The target is a putative ModE-family transcriptional regulator from Desulfobacteraceae.

Target sequence: MGNTHEKLRIKLWIECETGDSIFGEGQMRILETIQEQGSINAAAKTLKMGYRSMWGRLRKMEKRLGKPLLERHKGGAEGGHSDLTPEALEMIDKFKRLRLEIAEASETIFRQIYH

Starting nanobody, numbered sequentially along the chain: QVQLVESGGGLVQAGGSLRLSCAASGRTYRILYMGWFRQAPGKEREIVGAISWSFGDTYYADSVRGRVTISRDYAQNTVYLQMNSLKPEDTAVYYCAAKDVRRRGGSLGPSDFDYWGQGTQVTVSS

Computed backbone of the complex, before any changes:
Amino acid sequence: MGNTHEKLRIKLWIECETGDSIFGEGQMRILETIQEQGSINAAAKTLKMGYRSMWGRLRKMEKRLGKPLLERHKGGAEGGHSDLTPEALEMIDKFKRLRLEIAEASETIFRQIYH
Amino acid sequence: QVQLVESGGGLVQAGGSLRLSCAASGRTYRILYMGWFRQAPGKEREIVGAISWSFGDTYYADSVRGRVTISRDYAQNTVYLQMNSLKPEDTAVYYCAAKDVRRRGGSLGPSDFDYWGQGTQVTVSS
Repeated sequence: MGNTHEKLRIKLWIECETGDSIFGEGQMRILETIQEQGSINAAAKTLKMGYRSMWGRLRKMEKRLGKPLLERHKGGAEGGHSDLTPEALEMIDKFKRLRLEIAEASETIFRQIYH
Repeated sequence: QVQLVESGGGLVQAGGSLRLSCAASGRTYRILYMGWFRQAPGKEREIVGAISWSFGDTYYADSVRGRVTISRDYAQNTVYLQMNSLKPEDTAVYYCAAKDVRRRGGSLGPSDFDYWGQGTQVTVSS
């Protein structure tokens, strides 16, 4: 049964002590899409999410993390764009590293237990 | 900060199949996209396809759609390019590339990727 036709899947998120989610794969996808697209509106379109809903999720993330996640940059006459803050990029780096190390370790543990 | 090494190139008959591998090392957790590019003699480097590192979403160039599959082994830091129904026009040097999460923009051209492998030759004989 173990590793013949089966593959371990893991979903990760970080919670505070009250059980509220702070950061996870969904939040990372939102932030990475904003960085890729350069604006909240473009990211919302890419993720098929309403602009106000996207903004609400971003504010919720910032409140729970206690850190700013976006820097708004004024453009010329037409507008600006949004970049991830250094704090947001660091958080993504740490979370992606956590995911990788857990994936590597869990593969070994899975084989040992379900071999 | 990220090193990429391709393997699996070689000579194959038209209609045949070939699987390329790209092993990544270093700060691989910073990878946003892994991509495969190719460059025939005298031509510009062109995308074959790309895969979102964190989520596995794929993109394929129209010239190869339906004939190639990109997959990844996240735990082993490896991306694969499976090529089927190969044509002489597929003869090229194939490059693995990676786009850093800190790079802005959604474009997937050669100038949008930060790390490159040395390339592996694929030759399709008629």

Every structure and binding outcome here is computed, and none has been measured.

## Round 1: Lys99

Arginine in place of the binder's Lys99, in CDR3, yields a design predicted to bind about as well as the starting nanobody, our first reference. The lysine has no steady partner, and the arginine only grazes target Glu36. Elsewhere, binder Arg102 gains a salt bridge to target Asp93, while binder Arg104 stops resting against target His81. The mutation is not kept.

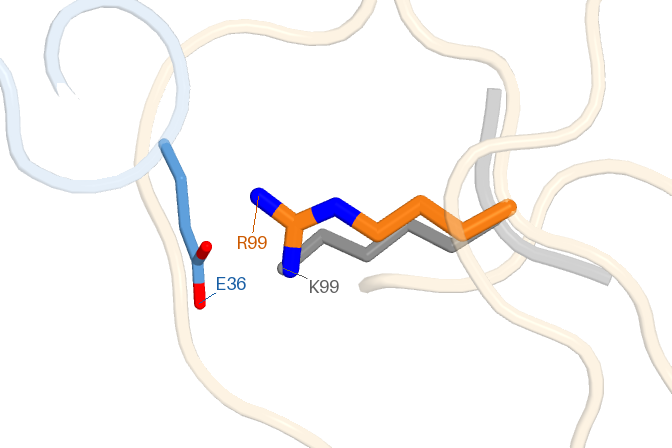
Arginine in place of Lys99 near target Glu36, with the old side chain gray, the new one orange and the target blue. Throughout, dashed lines are the polar contacts of just the one model drawn; the description keeps to bonds found in a majority of the models.

## Round 2: Ser54 and Gly106

With leucine in place of Ser54 (CDR2) and aspartate in place of Gly106 (CDR3), the nanobody is predicted to bind worse than the reference. Ser54 makes a backbone hydrogen bond to target Arg99, and Gly106 pairs backbone to backbone with target Glu36. The variant cannot be placed reliably. Leucine may be too bulky, or aspartate may repel the glutamate. Both are dropped.

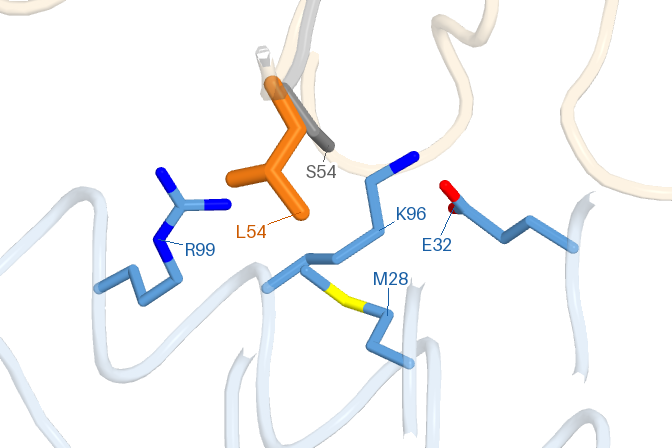
Leucine in place of Ser54, laid onto the reference pose beside target Met28, Glu32, Lys96 and Arg99.

## Round 3: Asp57 and Arg104

For serine in place of Asp57 (CDR2) and tyrosine in place of Arg104 (CDR3), the predicted binding outlook is negative. Two salt bridges are removed at once, from Asp57 to target Arg29 and from Arg104 to target Asp83. With no trustworthy structure for the variant, the cost cannot be assigned to either change. The reference stands.

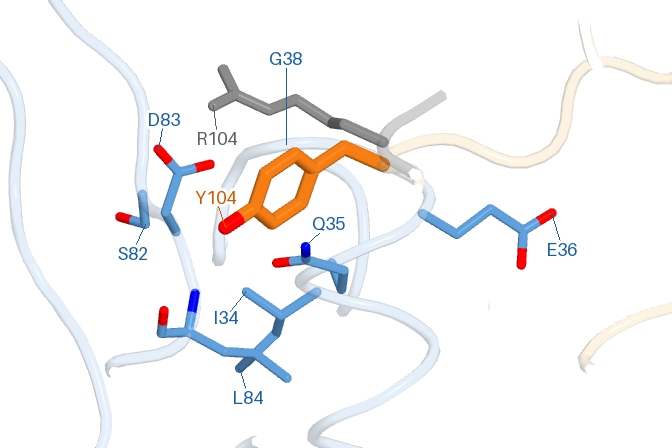
Tyrosine in place of Arg104, overlaid on the reference pose near target Gln35, Ser82 and Asp83.

## Round 4: Tyr29

Isoleucine in place of Tyr29, in CDR1, has an unfavorable computed effect on binding. The tyrosine ring lies against target Lys96 and Arg97, whose long side chains make good partners for a flat aromatic face. A shorter, branched residue probably covers them less well, though its position is uncertain. Tyrosine stays.

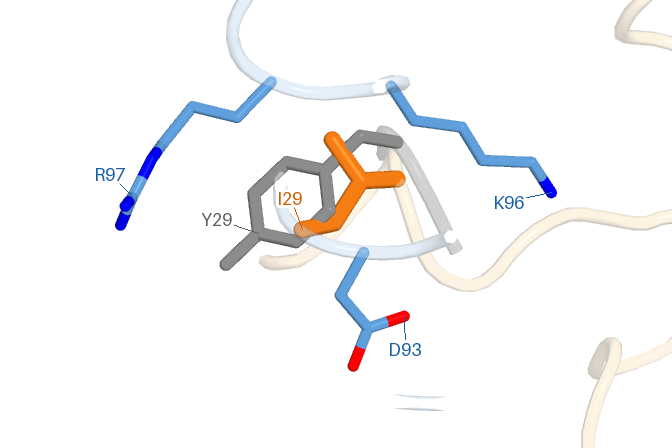
Isoleucine in place of Tyr29, with target Asp93, Lys96 and Arg97.

## Round 5: Gly105

Given histidine in place of Gly105, in CDR3, binding is expected to diminish. The glycine's backbone hydrogen-bonds to that of target Glu36, whereas the variant finds no clear binding arrangement. Such a close approach may depend on glycine's small size or its unusual backbone freedom. The reference is unchanged.

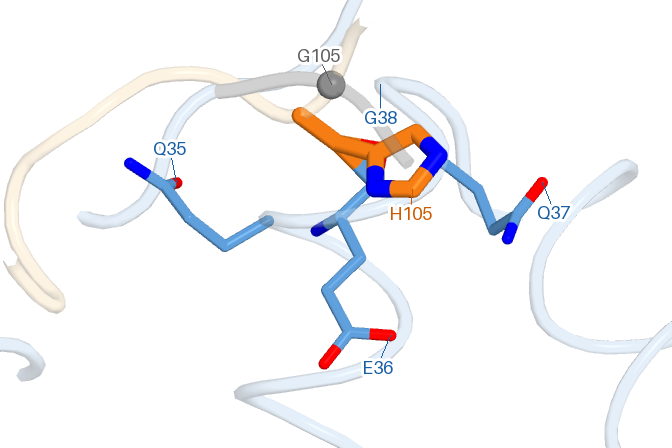
Histidine in place of Gly105, beside target Gln35, Glu36, Gln37 and Gly38.

## Round 6: Phe55 and Gly105

The variant with isoleucine in place of Phe55 (CDR2) and asparagine in place of Gly105 shows a predicted loss in affinity. It gives up the ring that leans on target Arg29 and again adds a side chain where the loop meets target Glu36. Either could hurt, but the new contacts are too uncertain to say. Neither mutation is kept.

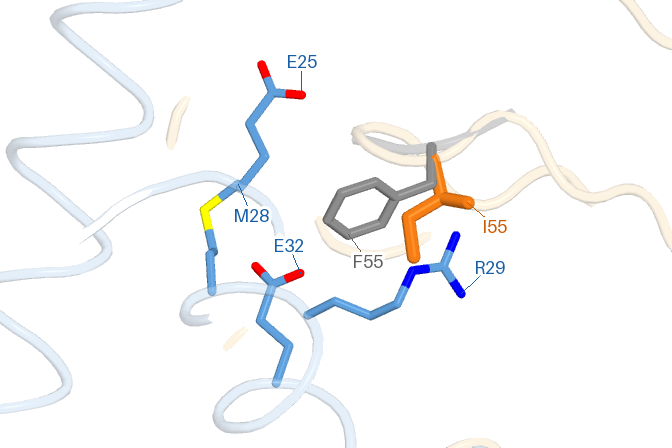
Isoleucine in place of Phe55, laid onto the reference pose near target Glu25, Met28, Arg29 and Glu32.

## Round 7: Ile31 and Gly105

Tyrosine in place of Ile31 (CDR1), together with isoleucine in place of Gly105, yields what is predicted to be a looser binder. In the reference, Ile31 makes a backbone hydrogen bond to target Lys96. The variant has no dependable placement and is discarded. Losing the glycine next to target Glu36 could be enough to explain this, so we learn little about the tyrosine.

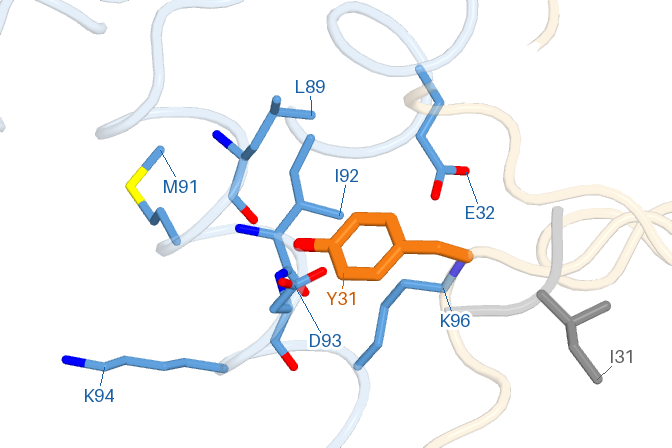
Tyrosine in place of Ile31, overlaid on the reference pose among target Glu32, Leu89, Ile92, Asp93 and Lys96.

## Round 8: Ile31 and Ser54

Next to the reference, a design with tyrosine in place of Ile31 and alanine in place of Ser54 is modelled as binding worse. The original residues reach target Lys96 and Arg99, respectively, through backbone hydrogen bonds, which could in principle survive a side-chain swap. Tyrosine's bulk or the missing serine hydroxyl may matter, but no reliable structure settles it. Both are left behind.

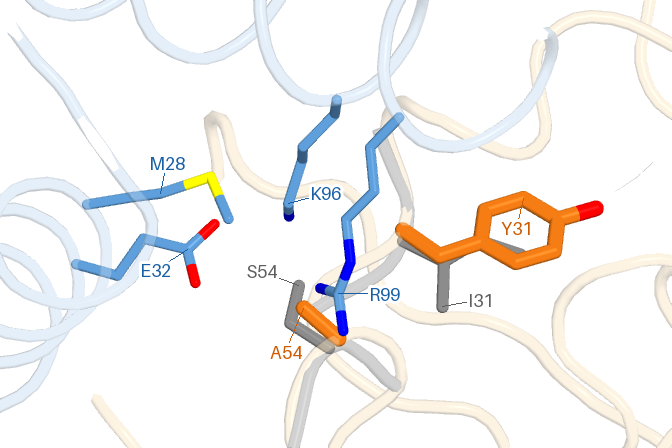
Alanine in place of Ser54 and tyrosine in place of Ile31, with target Met28, Glu32, Lys96 and Arg99.

## Round 9: Tyr29 and Gly106

For tryptophan in place of Tyr29 and serine in place of Gly106, the predicted binding outlook is positive. Tryptophan keeps the packing against target Lys96 and Arg97, extends it to Leu100, and hydrogen-bonds to Asp93. Its larger ring system, which carries an NH donor, seems well suited to this mix of greasy and charged groups.

Ser106 preserves the backbone bond to target Glu36 and also nestles against that residue. Binder Ala75 now touches target Glu107, and binder Arg104 shifts its packing from target His81 to Gln35. This round cannot divide the credit, and both mutations enter the new reference.

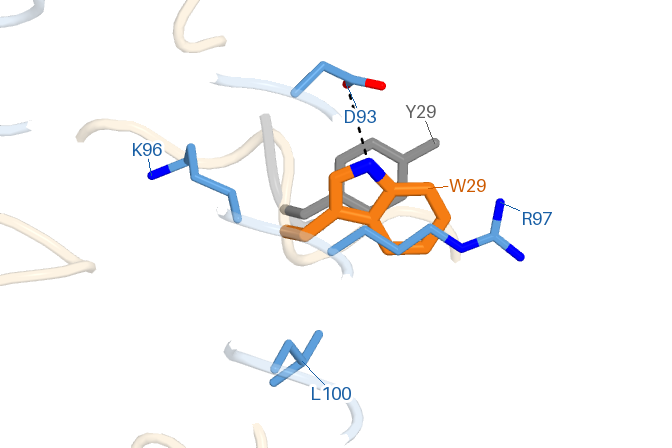
Tryptophan in place of Tyr29, with target Asp93, Lys96, Arg97 and Leu100.

## Round 10: Tyr33 and Phe55

Threonine in place of Tyr33 (CDR1) with proline in place of Phe55 has a strongly unfavorable computed effect. In the current reference, Tyr33 touches and hydrogen-bonds to target Glu36, while Phe55 covers target Met28 and Arg29. The variant settles nowhere convincingly. Removing two rings probably strips away contact surface, and proline may also distort CDR2. The reference holds.

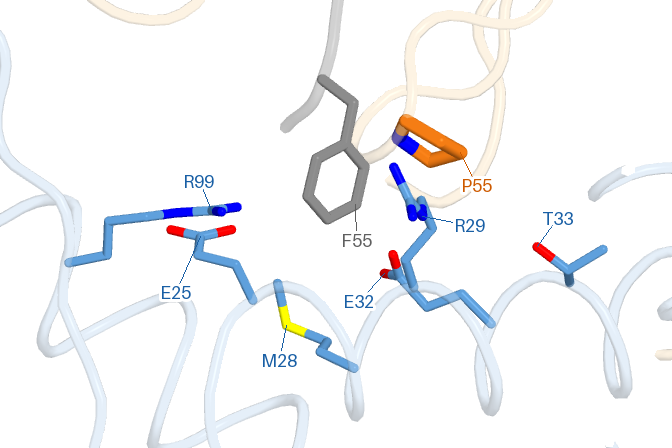
Proline in place of Phe55, near target Met28, Arg29 and Glu32.

## Round 11: Ser54 and Gly105

Given glycine in place of Ser54 and leucine in place of Gly105, binding is expected to fall sharply. Ser54 now hydrogen-bonds to target Lys96 as well as Arg99, and Gly105 just brushes target Gln35 and Glu36. The variant's contacts are unresolved, but it may lose a polar anchor in CDR2 while crowding CDR3. Neither change goes forward.

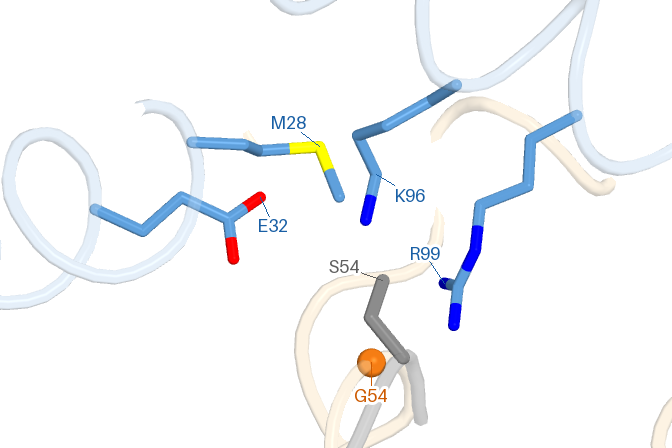
Glycine in place of Ser54, laid onto the reference pose beside target Met28, Glu32, Lys96 and Arg99.

## Round 12: Tyr33 and Lys99

The variant with arginine in place of both Tyr33 and Lys99 shows a predicted gain in affinity. Position 33 trades its hydrogen bond to target Glu36 for a salt bridge, and position 99, previously without a steady partner, forms a salt bridge to the same glutamate. Binder Ala75 loses touch with target Glu107.

Positive charge around Glu36 is the likely benefit. Arg99 alone made no clear difference in round 1, so the gain may come from Arg33 or from the pair acting together. This design becomes the reference.

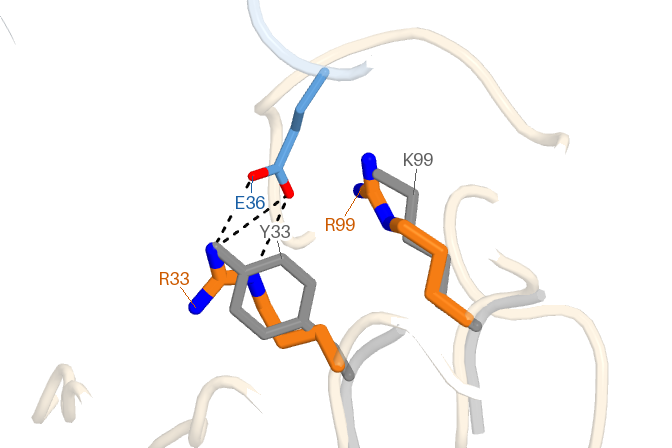
Arginine in place of both Tyr33 and Lys99, with target Glu36.

## Round 13: Thr28 and Ser106

Tyrosine in place of both Thr28 (CDR1) and Ser106 yields a far looser binder in the prediction. In this reference, Thr28 only skims target Leu100, and Ser106 lightly touches target Glu36 and Gln37. Light contact need not mean spare room, and one or both rings may not fit, though the variant's geometry is too uncertain to show it. Both are dropped.

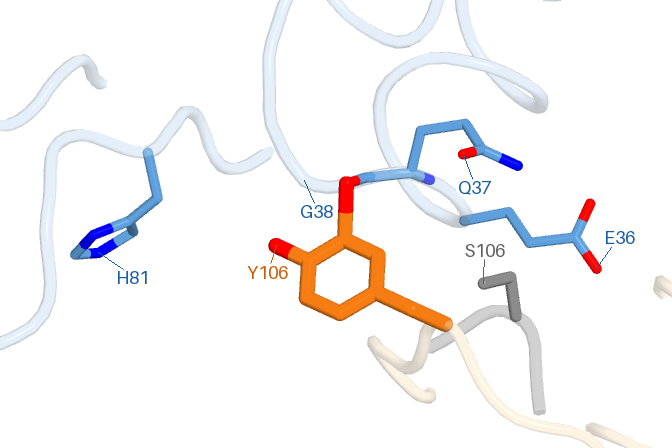
Tyrosine in place of Ser106, near target Glu36, Gln37, Gly38 and His81.

## Round 14: Trp29

With tyrosine back in place of Trp29, the nanobody is predicted to bind worse than the reference. Tyrosine still lies against target Asp93, Lys96 and Arg97 and keeps the backbone bond to Lys96, but it loses the hydrogen bond to Asp93 and the reach to Leu100. Binder Ser54 also loses its bond to target Lys96. This reversal isolates tryptophan's contribution, and Trp29 stays.

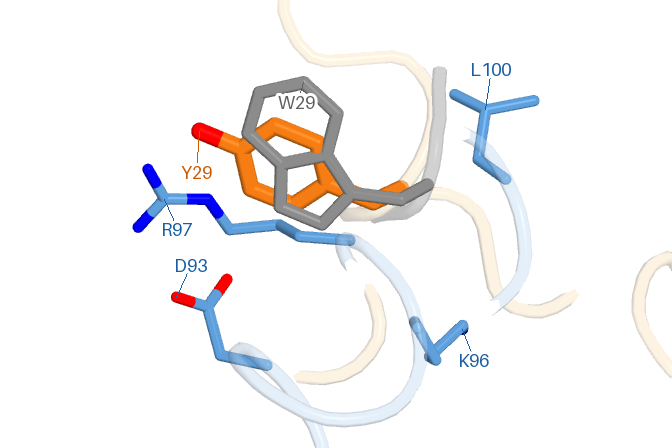
Tyrosine in place of Trp29, with target Asp93, Lys96, Arg97 and Leu100.

## Round 15: Arg104

For serine in place of Arg104, the computed binding outlook is positive. The salt bridge to target Asp83 goes, but serine hydrogen-bonds to the backbone of target Gln35 and tucks against Gln35 and Ser82. Binder Val101 gains a backbone bond to target Gln35 and contact with Ile92, and binder Ser54 gains a hydrogen bond to target Glu32. Binder Gly105 gives up its backbone pairing with target Glu36.

A small polar residue may let CDR3 settle more snugly, which the bulky tyrosine of round 3 would be unlikely to do. Ser104 joins the reference.

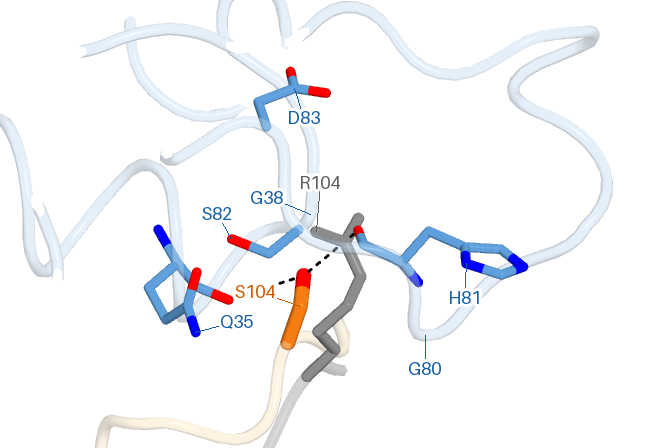
Serine in place of Arg104, among target Gln35, His81, Ser82 and Asp83.

## Round 16: Asp57 and Val101

Glutamate in place of Asp57 with isoleucine in place of Val101 (CDR3) has an unfavorable predicted effect. Despite its matching charge, the longer glutamate does not hold the salt bridge to target Arg29. Isoleucine keeps valine's contacts with target Gln35 and Ile92, but exchanges Lys96 for Glu32 and Leu89.

Binder Phe55 and Ser104 pick up target Thr33 and His81, respectively. Meanwhile, CDR1 loosens: its Trp29, Ile31 and Leu32 lose their respective contacts with target Leu100, Lys96 and Glu32. Either mutation could be responsible, and neither is kept.

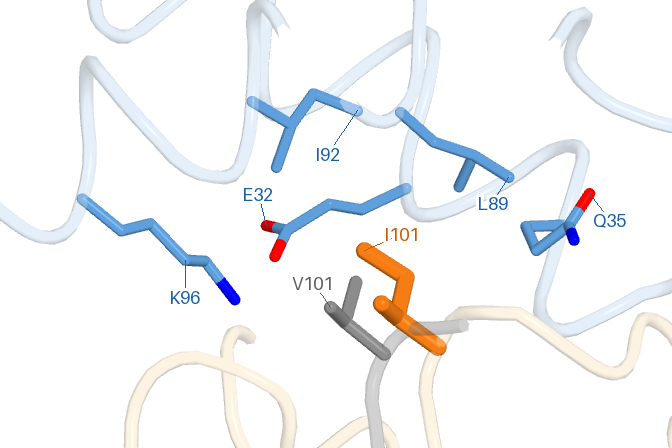
Isoleucine in place of Val101, with target Glu32, Gln35, Leu89, Ile92 and Lys96.

## What the predictions favor

The best design is the one from round 15, carrying Trp29, Arg33, Arg99, Ser104 and Ser106. It is predicted to bind far better than the starting nanobody, with moderate confidence in the modelled interface.

Final sequence: QVQLVESGGGLVQAGGSLRLSCAASGRTWRILRMGWFRQAPGKEREIVGAISWSFGDTYYADSVRGRVTISRDYAQNTVYLQMNSLKPEDTAVYYCAARDVRRSGSSLGPSDFDYWGQGTQVTVSS

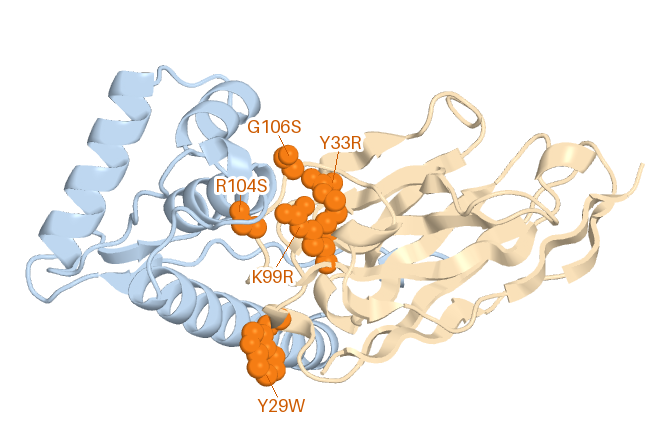
The final complex, with the target pale blue, the binder pale orange and the side chains that differ from the start as orange spheres.

The clearest predicted preferences, each supported by a single mutation, are at binder positions 29 and 104. Position 29 favors tryptophan, a broad aromatic that spans target Lys96, Arg97 and Leu100 while bonding to Asp93. Position 104 favors a small polar serine against target Gln35 and Ser82. Arginines at 33 and 99 are favored as a pair around target Glu36, while Ser106 was never tested alone.

In CDR2, the predictions support keeping a small hydroxyl-bearing residue at 54 for target Glu32 and Lys96, an aromatic ring at 55 over target Met28 and Arg29, and a short acid at 57 for that same arginine. These positions changed only alongside others, so the evidence is weaker.

The predictions argue against replacing binder Gly105, since every variant that did so fared worse. More tentatively, they also disfavor tyrosine at 31 and bulky or acidic side chains at 106.